Engineer: A proline sits in a loop near the start of the target's chain, just ahead of a glycine. The protein is the enamine deaminase RidA from Actinomycetes, and the binder is a nanobody.

The target sequence is: MLVAKINERLSDIPGVAPGFGYAHAVTTSNGLAFVSGQIAVDADGNLVGANDLAAQTRQALTNLQNVLHALGADWTDLVKLTWFVTDTSGLQDLRDVRDEFLRPALGDQPNPASSLVQVAGLFRPEFLVEVEAVVAVGESGR

The starting nanobody is: QVQLQESGGGLVQAGGSLRLSCAASGNIRSFRWVGWYRQAPGKEREFVAAIYSKGGTNYADSVKGRFTISRDNAKNTVYLQMNSLKPEDTAVYYCASDPFKYWGQGTQVTVSS

Co-folded model of the target and the binder:
Amino acid sequence: MLVAKINERLSDIPGVAPGFGYAHAVTTSNGLAFVSGQIAVDADGNLVGANDLAAQTRQALTNLQNVLHALGADWTDLVKLTWFVTDTSGLQDLRDVRDEFLRPALGDQPNPASSLVQVAGLFRPEFLVEVEAVVAVGESGR
Amino acid sequence: QVQLQESGGGLVQAGGSLRLSCAASGNIRSFRWVGWYRQAPGKEREFVAAIYSKGGTNYADSVKGRFTISRDNAKNTVYLQMNSLKPEDTAVYYCASDPFKYWGQGTQVTVSS
Repeated sequence: MLVAKINERLSDIPGVAPGFGYAHAVTTSNGLAFVSGQIAVDADGNLVGANDLAAQTRQALTNLQNVLHALGADWTDLVKLTWFVTDTSGLQDLRDVRDEFLRPALGDQPNPASSLVQVAGLFRPEFLVEVEAVVAVGESGR
Repeated sequence: QVQLQESGGGLVQAGGSLRLSCAASGNIRSFRWVGWYRQAPGKEREFVAAIYSKGGTNYADSVKGRFTISRDNAKNTVYLQMNSLKPEDTAVYYCASDPFKYWGQGTQVTVSS
């Protein structure tokens, strides 16, 4: 019988702007990590890709990649992605960028579980996309 | 407990090079990442570069193309090769690791104009 407990709270991630009062990832003792929603800011907290869904998606996924690496994980360890967008028109741009990150890492493996929802707004009105993740973590880097 | 120790700082003319070392007392492969941060007087600490256990490196935009991070697992050491140094690179450089539980003491880099 497993009793899930909080293992680590990772607030500072190399190359990712610090969160405002939240951890970028929380790991549990049963091998899952929960990654906070990533938005289109660079390491200094500046918006990347004003009015450009593809550019914002690329920056958000770059931030997610940095969080995964800081956890000792990579794209093959993704369990689920959840996407929040402010506008569902033009989603093919988001999907194309997603595949730029996932296909090289996954090869022929299926994508992780995925949800995408339209929301009324994100943290600030200039953000078009946010992505959060659930990740499998552990000592096995093999 | 793992300890990190920086070395290789010093005074160098603009345009010059230095190589910083971060030696670990434990197995460096057990770290999910090893990174370099720097802090200039009166400024906040900023990210410089990281090398990850699952592969890959990451660099701050201000150092891309000039700095290279590398790892020698046999020596339990991470290196930061700093080329084309500028006065703006003057700072105390800190080695850090996962998840910021381990920090070195810092090594001073001073770049004269």

How should I read the comparisons?

Analyst: Every structure and outcome here is computed, and none reflects a measured affinity. Numbering runs sequentially along each chain, with no antibody scheme. The starting nanobody, our first working design, has no reliable predicted placement on the target.

Engineer: What does Y52L do in the binder's CDR2?

Analyst: It scores below the starting design, which we keep. Neither the tyrosine nor the leucine version docks convincingly, so contacts cannot explain the drop.

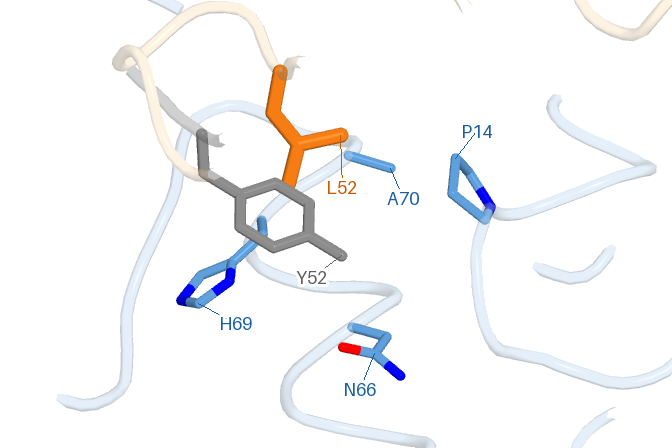
Y52L is shown near P14, N66, H69 and A70, with the old side chain gray, the new one orange and target residues blue. The close-ups each come from a single predicted structure, whose polar contacts are dashed; the text counts only contacts that most of the models share.

Engineer: And G56F, in the same loop?

Analyst: That scores far above the start and becomes the working design. The nanobody now settles into a definite position, with F56 against the target's helical H69 and loop residue D74. Glycine has no side chain to offer, while a phenyl ring brings a broad face that plausibly suits the histidine ring.

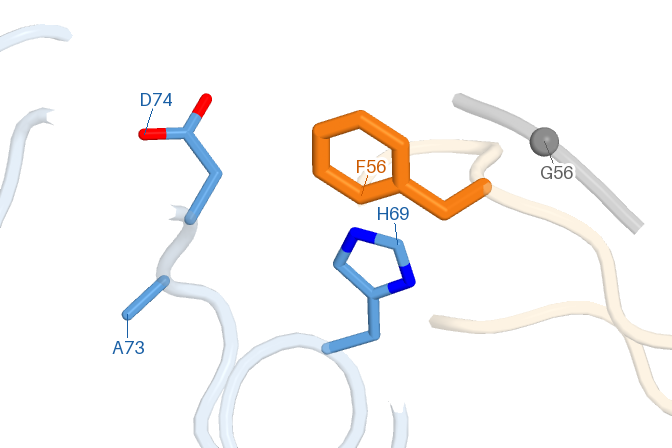
G56F is shown with target residues H69, A73 and D74.

Engineer: How does K54D fare, also in CDR2?

Analyst: Far below the working design. The binder's K54 lies against the target's G72 and hydrogen-bonds to its backbone, and with aspartate the docking becomes uncertain. A short acid cannot copy lysine's reach or donate that bond, and it may be repelled by the target's nearby D74.

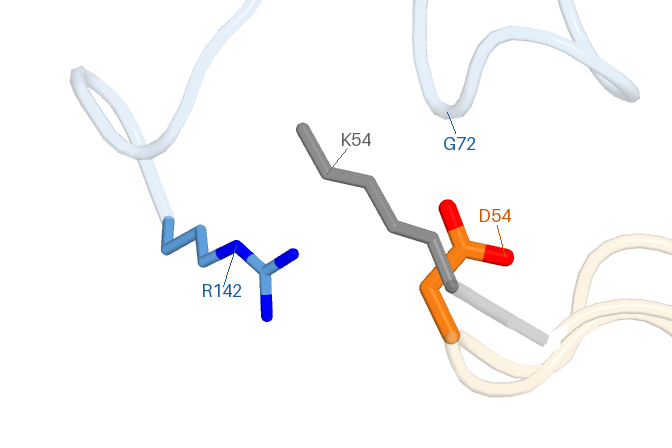
K54D, laid onto the earlier design's pose, is shown with target residues G72 and R142.

Engineer: What about F56I?

Analyst: Isoleucine scores far below phenylalanine. The ring's contact with the target's H69 and D74 gives way to a complex with no dependable arrangement. Both side chains are hydrophobic, so shape or reach seems to matter.

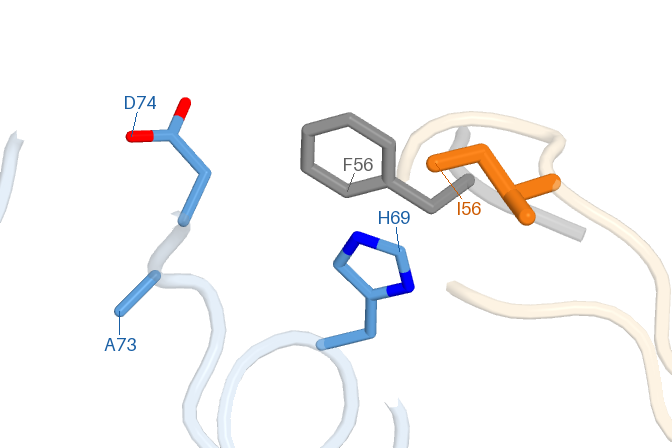
F56I is shown with target residues H69, A73 and D74.

Engineer: Where does Y52D land?

Analyst: It falls far below the working design. In the docked nanobody, Y52 hydrogen-bonds to the backbone of the target's loop proline, P14, and rests against P14, H69 and A70. Aspartate leaves no trustworthy placement, probably because it is too short to span loop and helix and puts charge against a largely nonpolar patch.

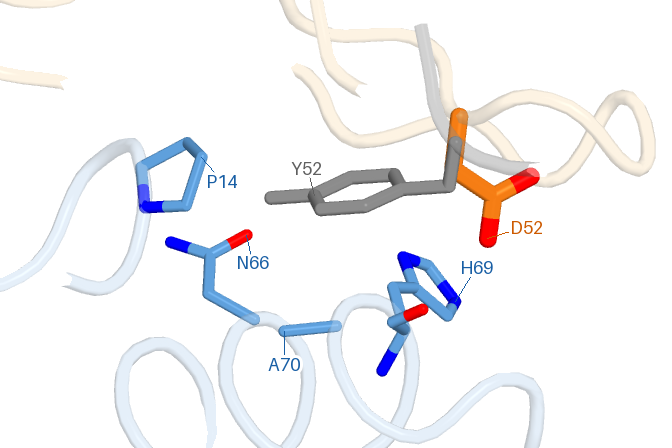
Y52D is shown with target residues P14, N66, H69 and A70.

Engineer: In CDR1, what comes of R32A?

Analyst: This design scores far below the working one. The binder's R32 forms a salt bridge with the target's E8, leans on L10 in the strand, and hydrogen-bonds to the backbone of A70. Alanine's methyl group can supply neither the charge nor the reach, and the docking is no longer well defined.

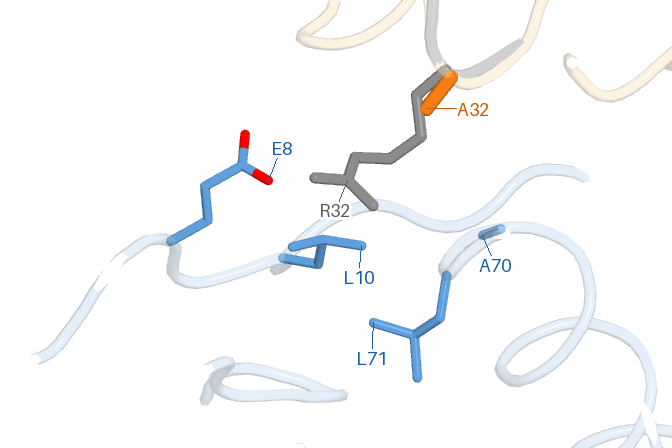
R32A, laid onto the earlier design's pose, is shown with target residues E8, L10, A70 and L71.

Engineer: How does F56V compare?

Analyst: Valine comes in far below phenylalanine. As with isoleucine, the prediction cannot place the nanobody securely. A compact, branched side chain seems a poor substitute for the flat ring that covers the target's H69 and D74.

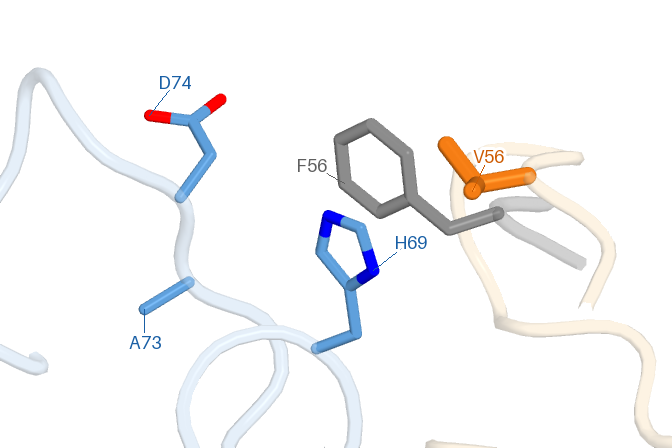
F56V is shown with target residues H69, A73 and D74.

Engineer: What happens with Y52S?

Analyst: It scores far below the working design, and its position on the target is unresolved. Serine retains a hydroxyl but lacks the ring that meets the target's P14, H69 and A70. With leucine and aspartate also losing ground, the inference is that this spot needs tyrosine's length and ring, perhaps along with its hydrogen bond.

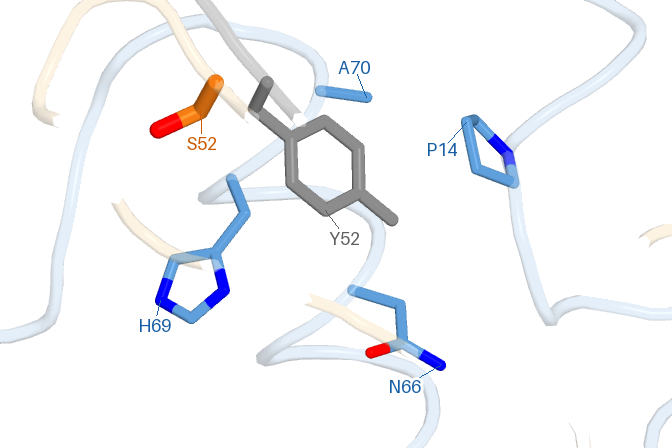
Y52S is shown with target residues P14, N66, H69 and A70.

Engineer: Moving to CDR3, what does F100E do?

Analyst: It scores about level with the working design, so phenylalanine stays. The binder's F100 touches the target's D12, whereas glutamate finds no lasting partner. That ring contact apparently contributes little.

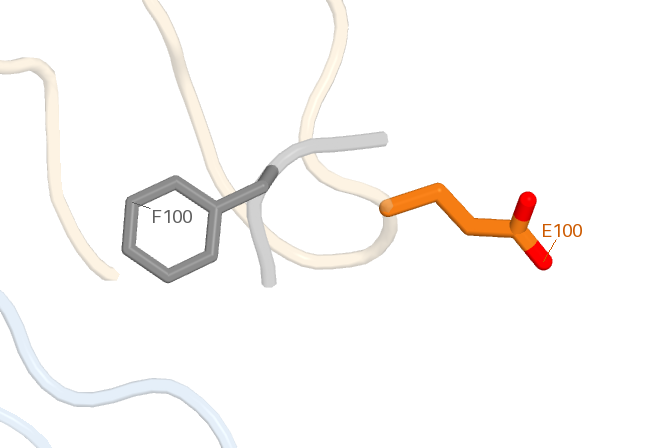
F100E is shown with the old binder laid onto the new pose and no target residue close enough to draw.

Engineer: And its neighbour, with P99I?

Analyst: That one scores above the working design and is carried forward alongside G56F. Neither proline nor isoleucine keeps in contact with the target, but the binder's R32 gains a hydrogen bond to the backbone of the target's G141. The effect looks indirect. Removing proline's backbone constraint may let the loops adjust, though the contacts do not establish that.

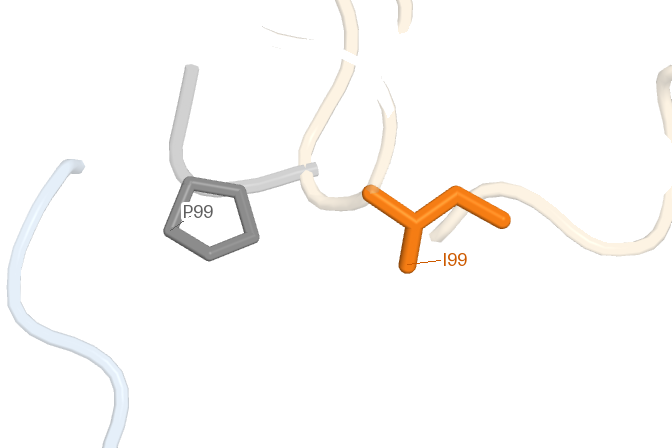
P99I is shown with the old binder laid onto the new pose and no target residue close enough to draw.

Engineer: What is the result for R32L?

Analyst: Leucine scores below arginine, so it is not kept. It meets the target's L71 and R142, in place of arginine's links to E8, L10, A70 and G141. The binder's K54 trades its hydrogen bond to G72 for contact with A73 and a salt bridge to D74, and the binder's N58 loses its hydrogen bond to the P14 backbone. The new contacts seem to compensate only in part.

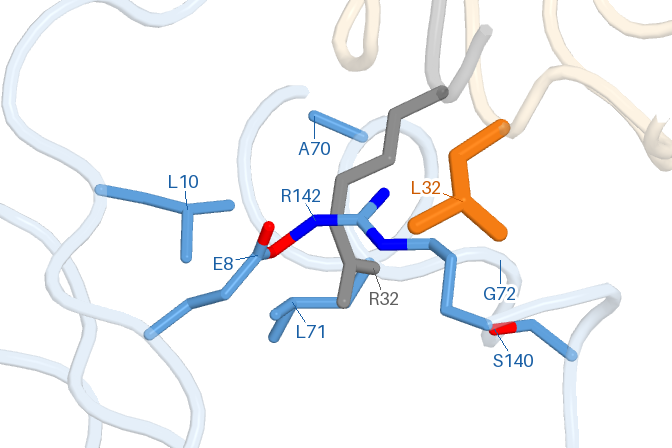
R32L is shown with target residues including E8, L10, A70, L71 and R142.

Engineer: And R32I?

Analyst: That drops far below the working design, with no credible docking to replace arginine's contacts. Like alanine and leucine, isoleucine cannot pair with the target's E8, which suggests that the long, charged side chain matters. Leucine may suffer less because its shape allows alternative packing.

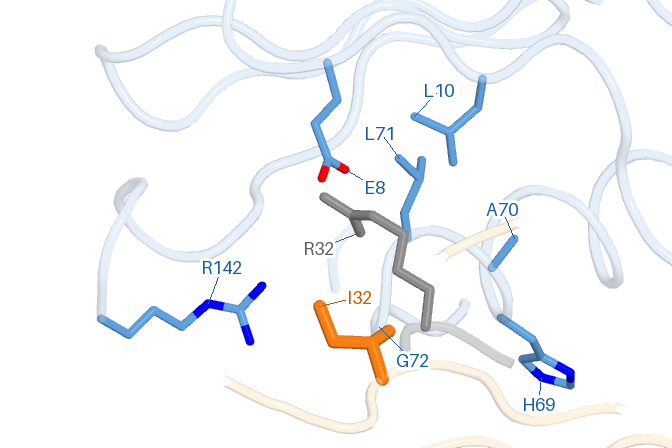
R32I is shown with target residues including E8, L10, A70 and L71.

Engineer: Back in CDR2, how does A50V do?

Analyst: It scores below the working design, and alanine stays. Both side chains touch the target's P14. With valine, the binder's K54 gains salt bridges to the target's D74 and D77, but R32 loses L10 and its hydrogen bonds to A70 and G141. Extra bulk against the proline may nudge the nanobody out of position.

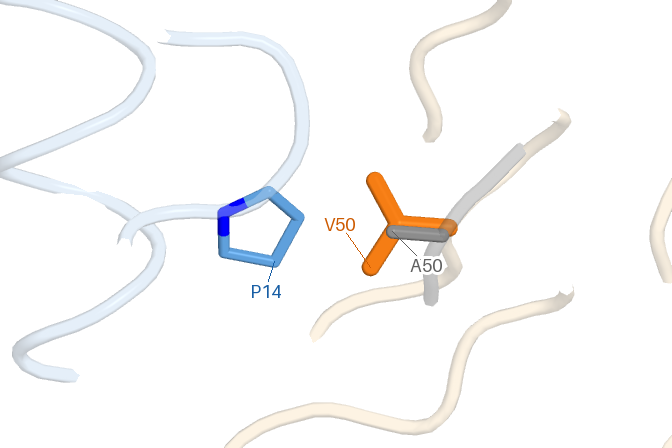
A50V is shown with target residue P14.

Engineer: What about W33N in CDR1?

Analyst: It scores far above the working design and takes its place, keeping G56F and P99I. Tryptophan touches the target's P14 and hydrogen-bonds to the D12 backbone. Asparagine still touches P14, but also lies against A70 and hydrogen-bonds to its backbone.

The whole nanobody shifts. In its framework, Y37 gains a hydrogen bond to the backbone of the target's G15, F47 meets A43, and E46 comes close to the like-charged D44. The binder's R32 gives up L10, A70 and G141. The smaller side chain plausibly permits a better overall fit, despite those costs.

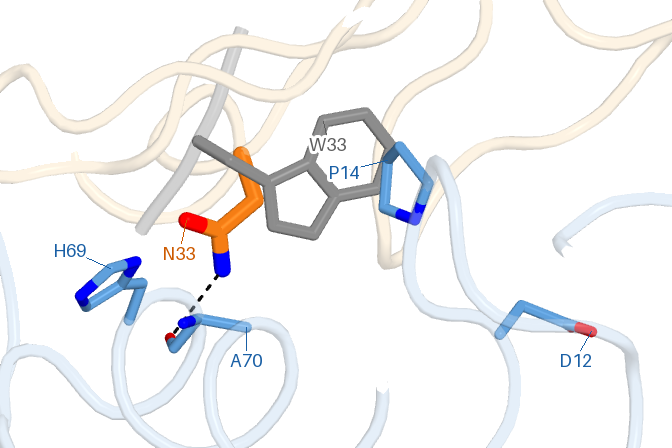
W33N is shown with target residues D12, P14, H69 and A70.

Engineer: How does F56S fare?

Analyst: Serine scores far below phenylalanine. It keeps the contact with the target's H69 and even adds a hydrogen bond to it, while the binder's N58 loses contact with the target's N66. Together with isoleucine and valine, this suggests that the ring's broad surface is worth more than a small polar contact.

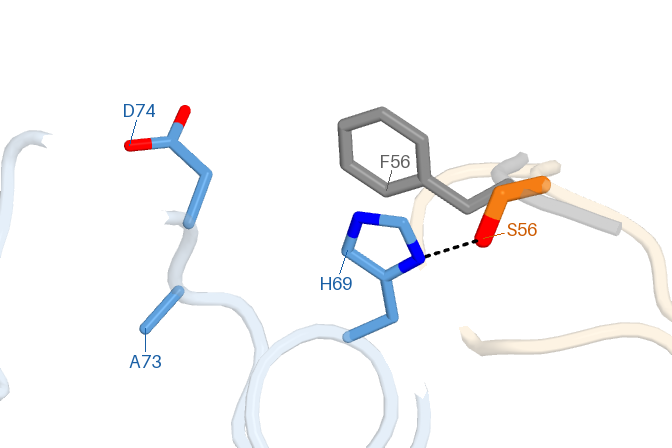
F56S is shown with target residues H69, A73 and D74.

Engineer: What does A96S change, at the base of CDR3?

Analyst: The outcome is about the same, and the working design keeps alanine. Either residue only grazes the target's P14, so the added hydroxyl appears to have little to act on.

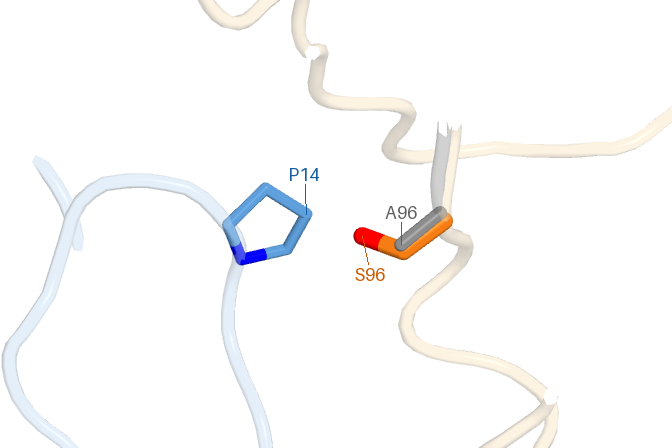
A96S is shown with target residue P14.

Engineer: And K101R in CDR3?

Analyst: It scores roughly even with the working design and is not adopted. Lysine lies against the target's D12 and forms a salt bridge with it, while arginine makes no persistent contact. That pairing seems dispensable.

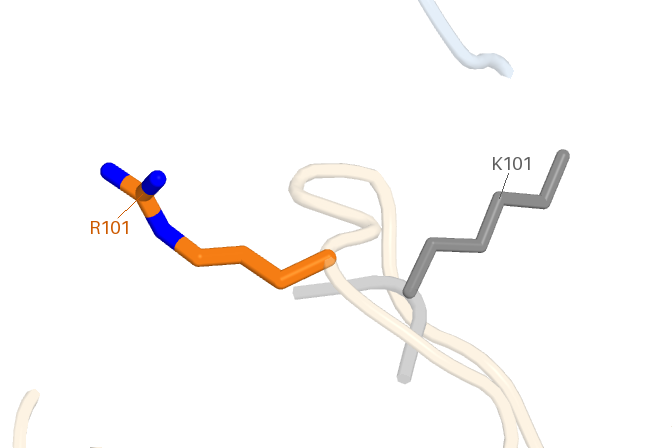
K101R is shown with the old binder laid onto the new pose and no target residue close enough to draw.

Engineer: Which design comes out best overall?

Analyst: W33N+G56F+P99I, which scores far above the start and has a confidently predicted interface.

Its sequence is: QVQLQESGGGLVQAGGSLRLSCAASGNIRSFRNVGWYRQAPGKEREFVAAIYSKGFTNYADSVKGRFTISRDNAKNTVYLQMNSLKPEDTAVYYCASDIFKYWGQGTQVTVSS

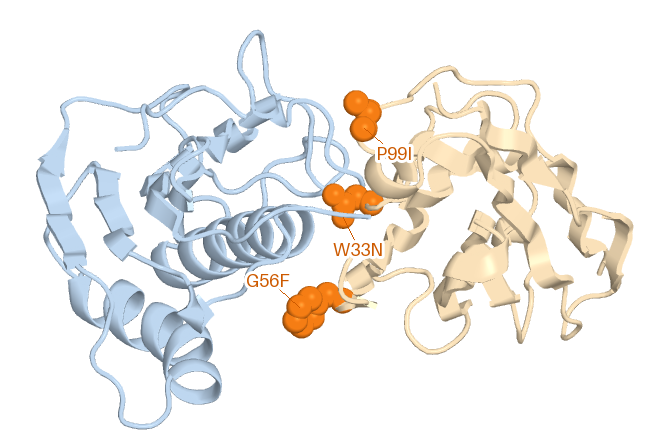
The final complex is shown with the target pale blue, the binder pale orange and the side chains that differ from the start as orange spheres.

Engineer: So what does this target want from a binder?

Analyst: The predictions favor a binder that engages both the target's P14–G15 loop and the helix carrying N66, H69 and A70. On the binder, that means tyrosine at 52 spanning loop and helix, a phenyl ring at 56 against H69, a small alanine at 50 beside P14, and a compact asparagine at 33 bonding to the A70 backbone. Long, positive side chains flank these, with R32 paired to the target's E8 and K54 reaching the G72 backbone.

The binder's Y37, F47 and N58 add contacts around G15, though no replacement tests them. Isoleucine is preferred to proline at 99, apparently indirectly, while 96, 100 and 101 tolerate the replacements tried. The binder's E46 and D98 sit near the target's acidic D44 and E8, and whether relieving that would help is unknown.

For predicted binding, avoid giving up the aromatic rings at 52 and 56, adding bulk at 50, keeping tryptophan at 33, or putting an acid at 54 or an aliphatic residue at 32. An extra salt bridge or hydrogen bond need not make up for a poorer fit.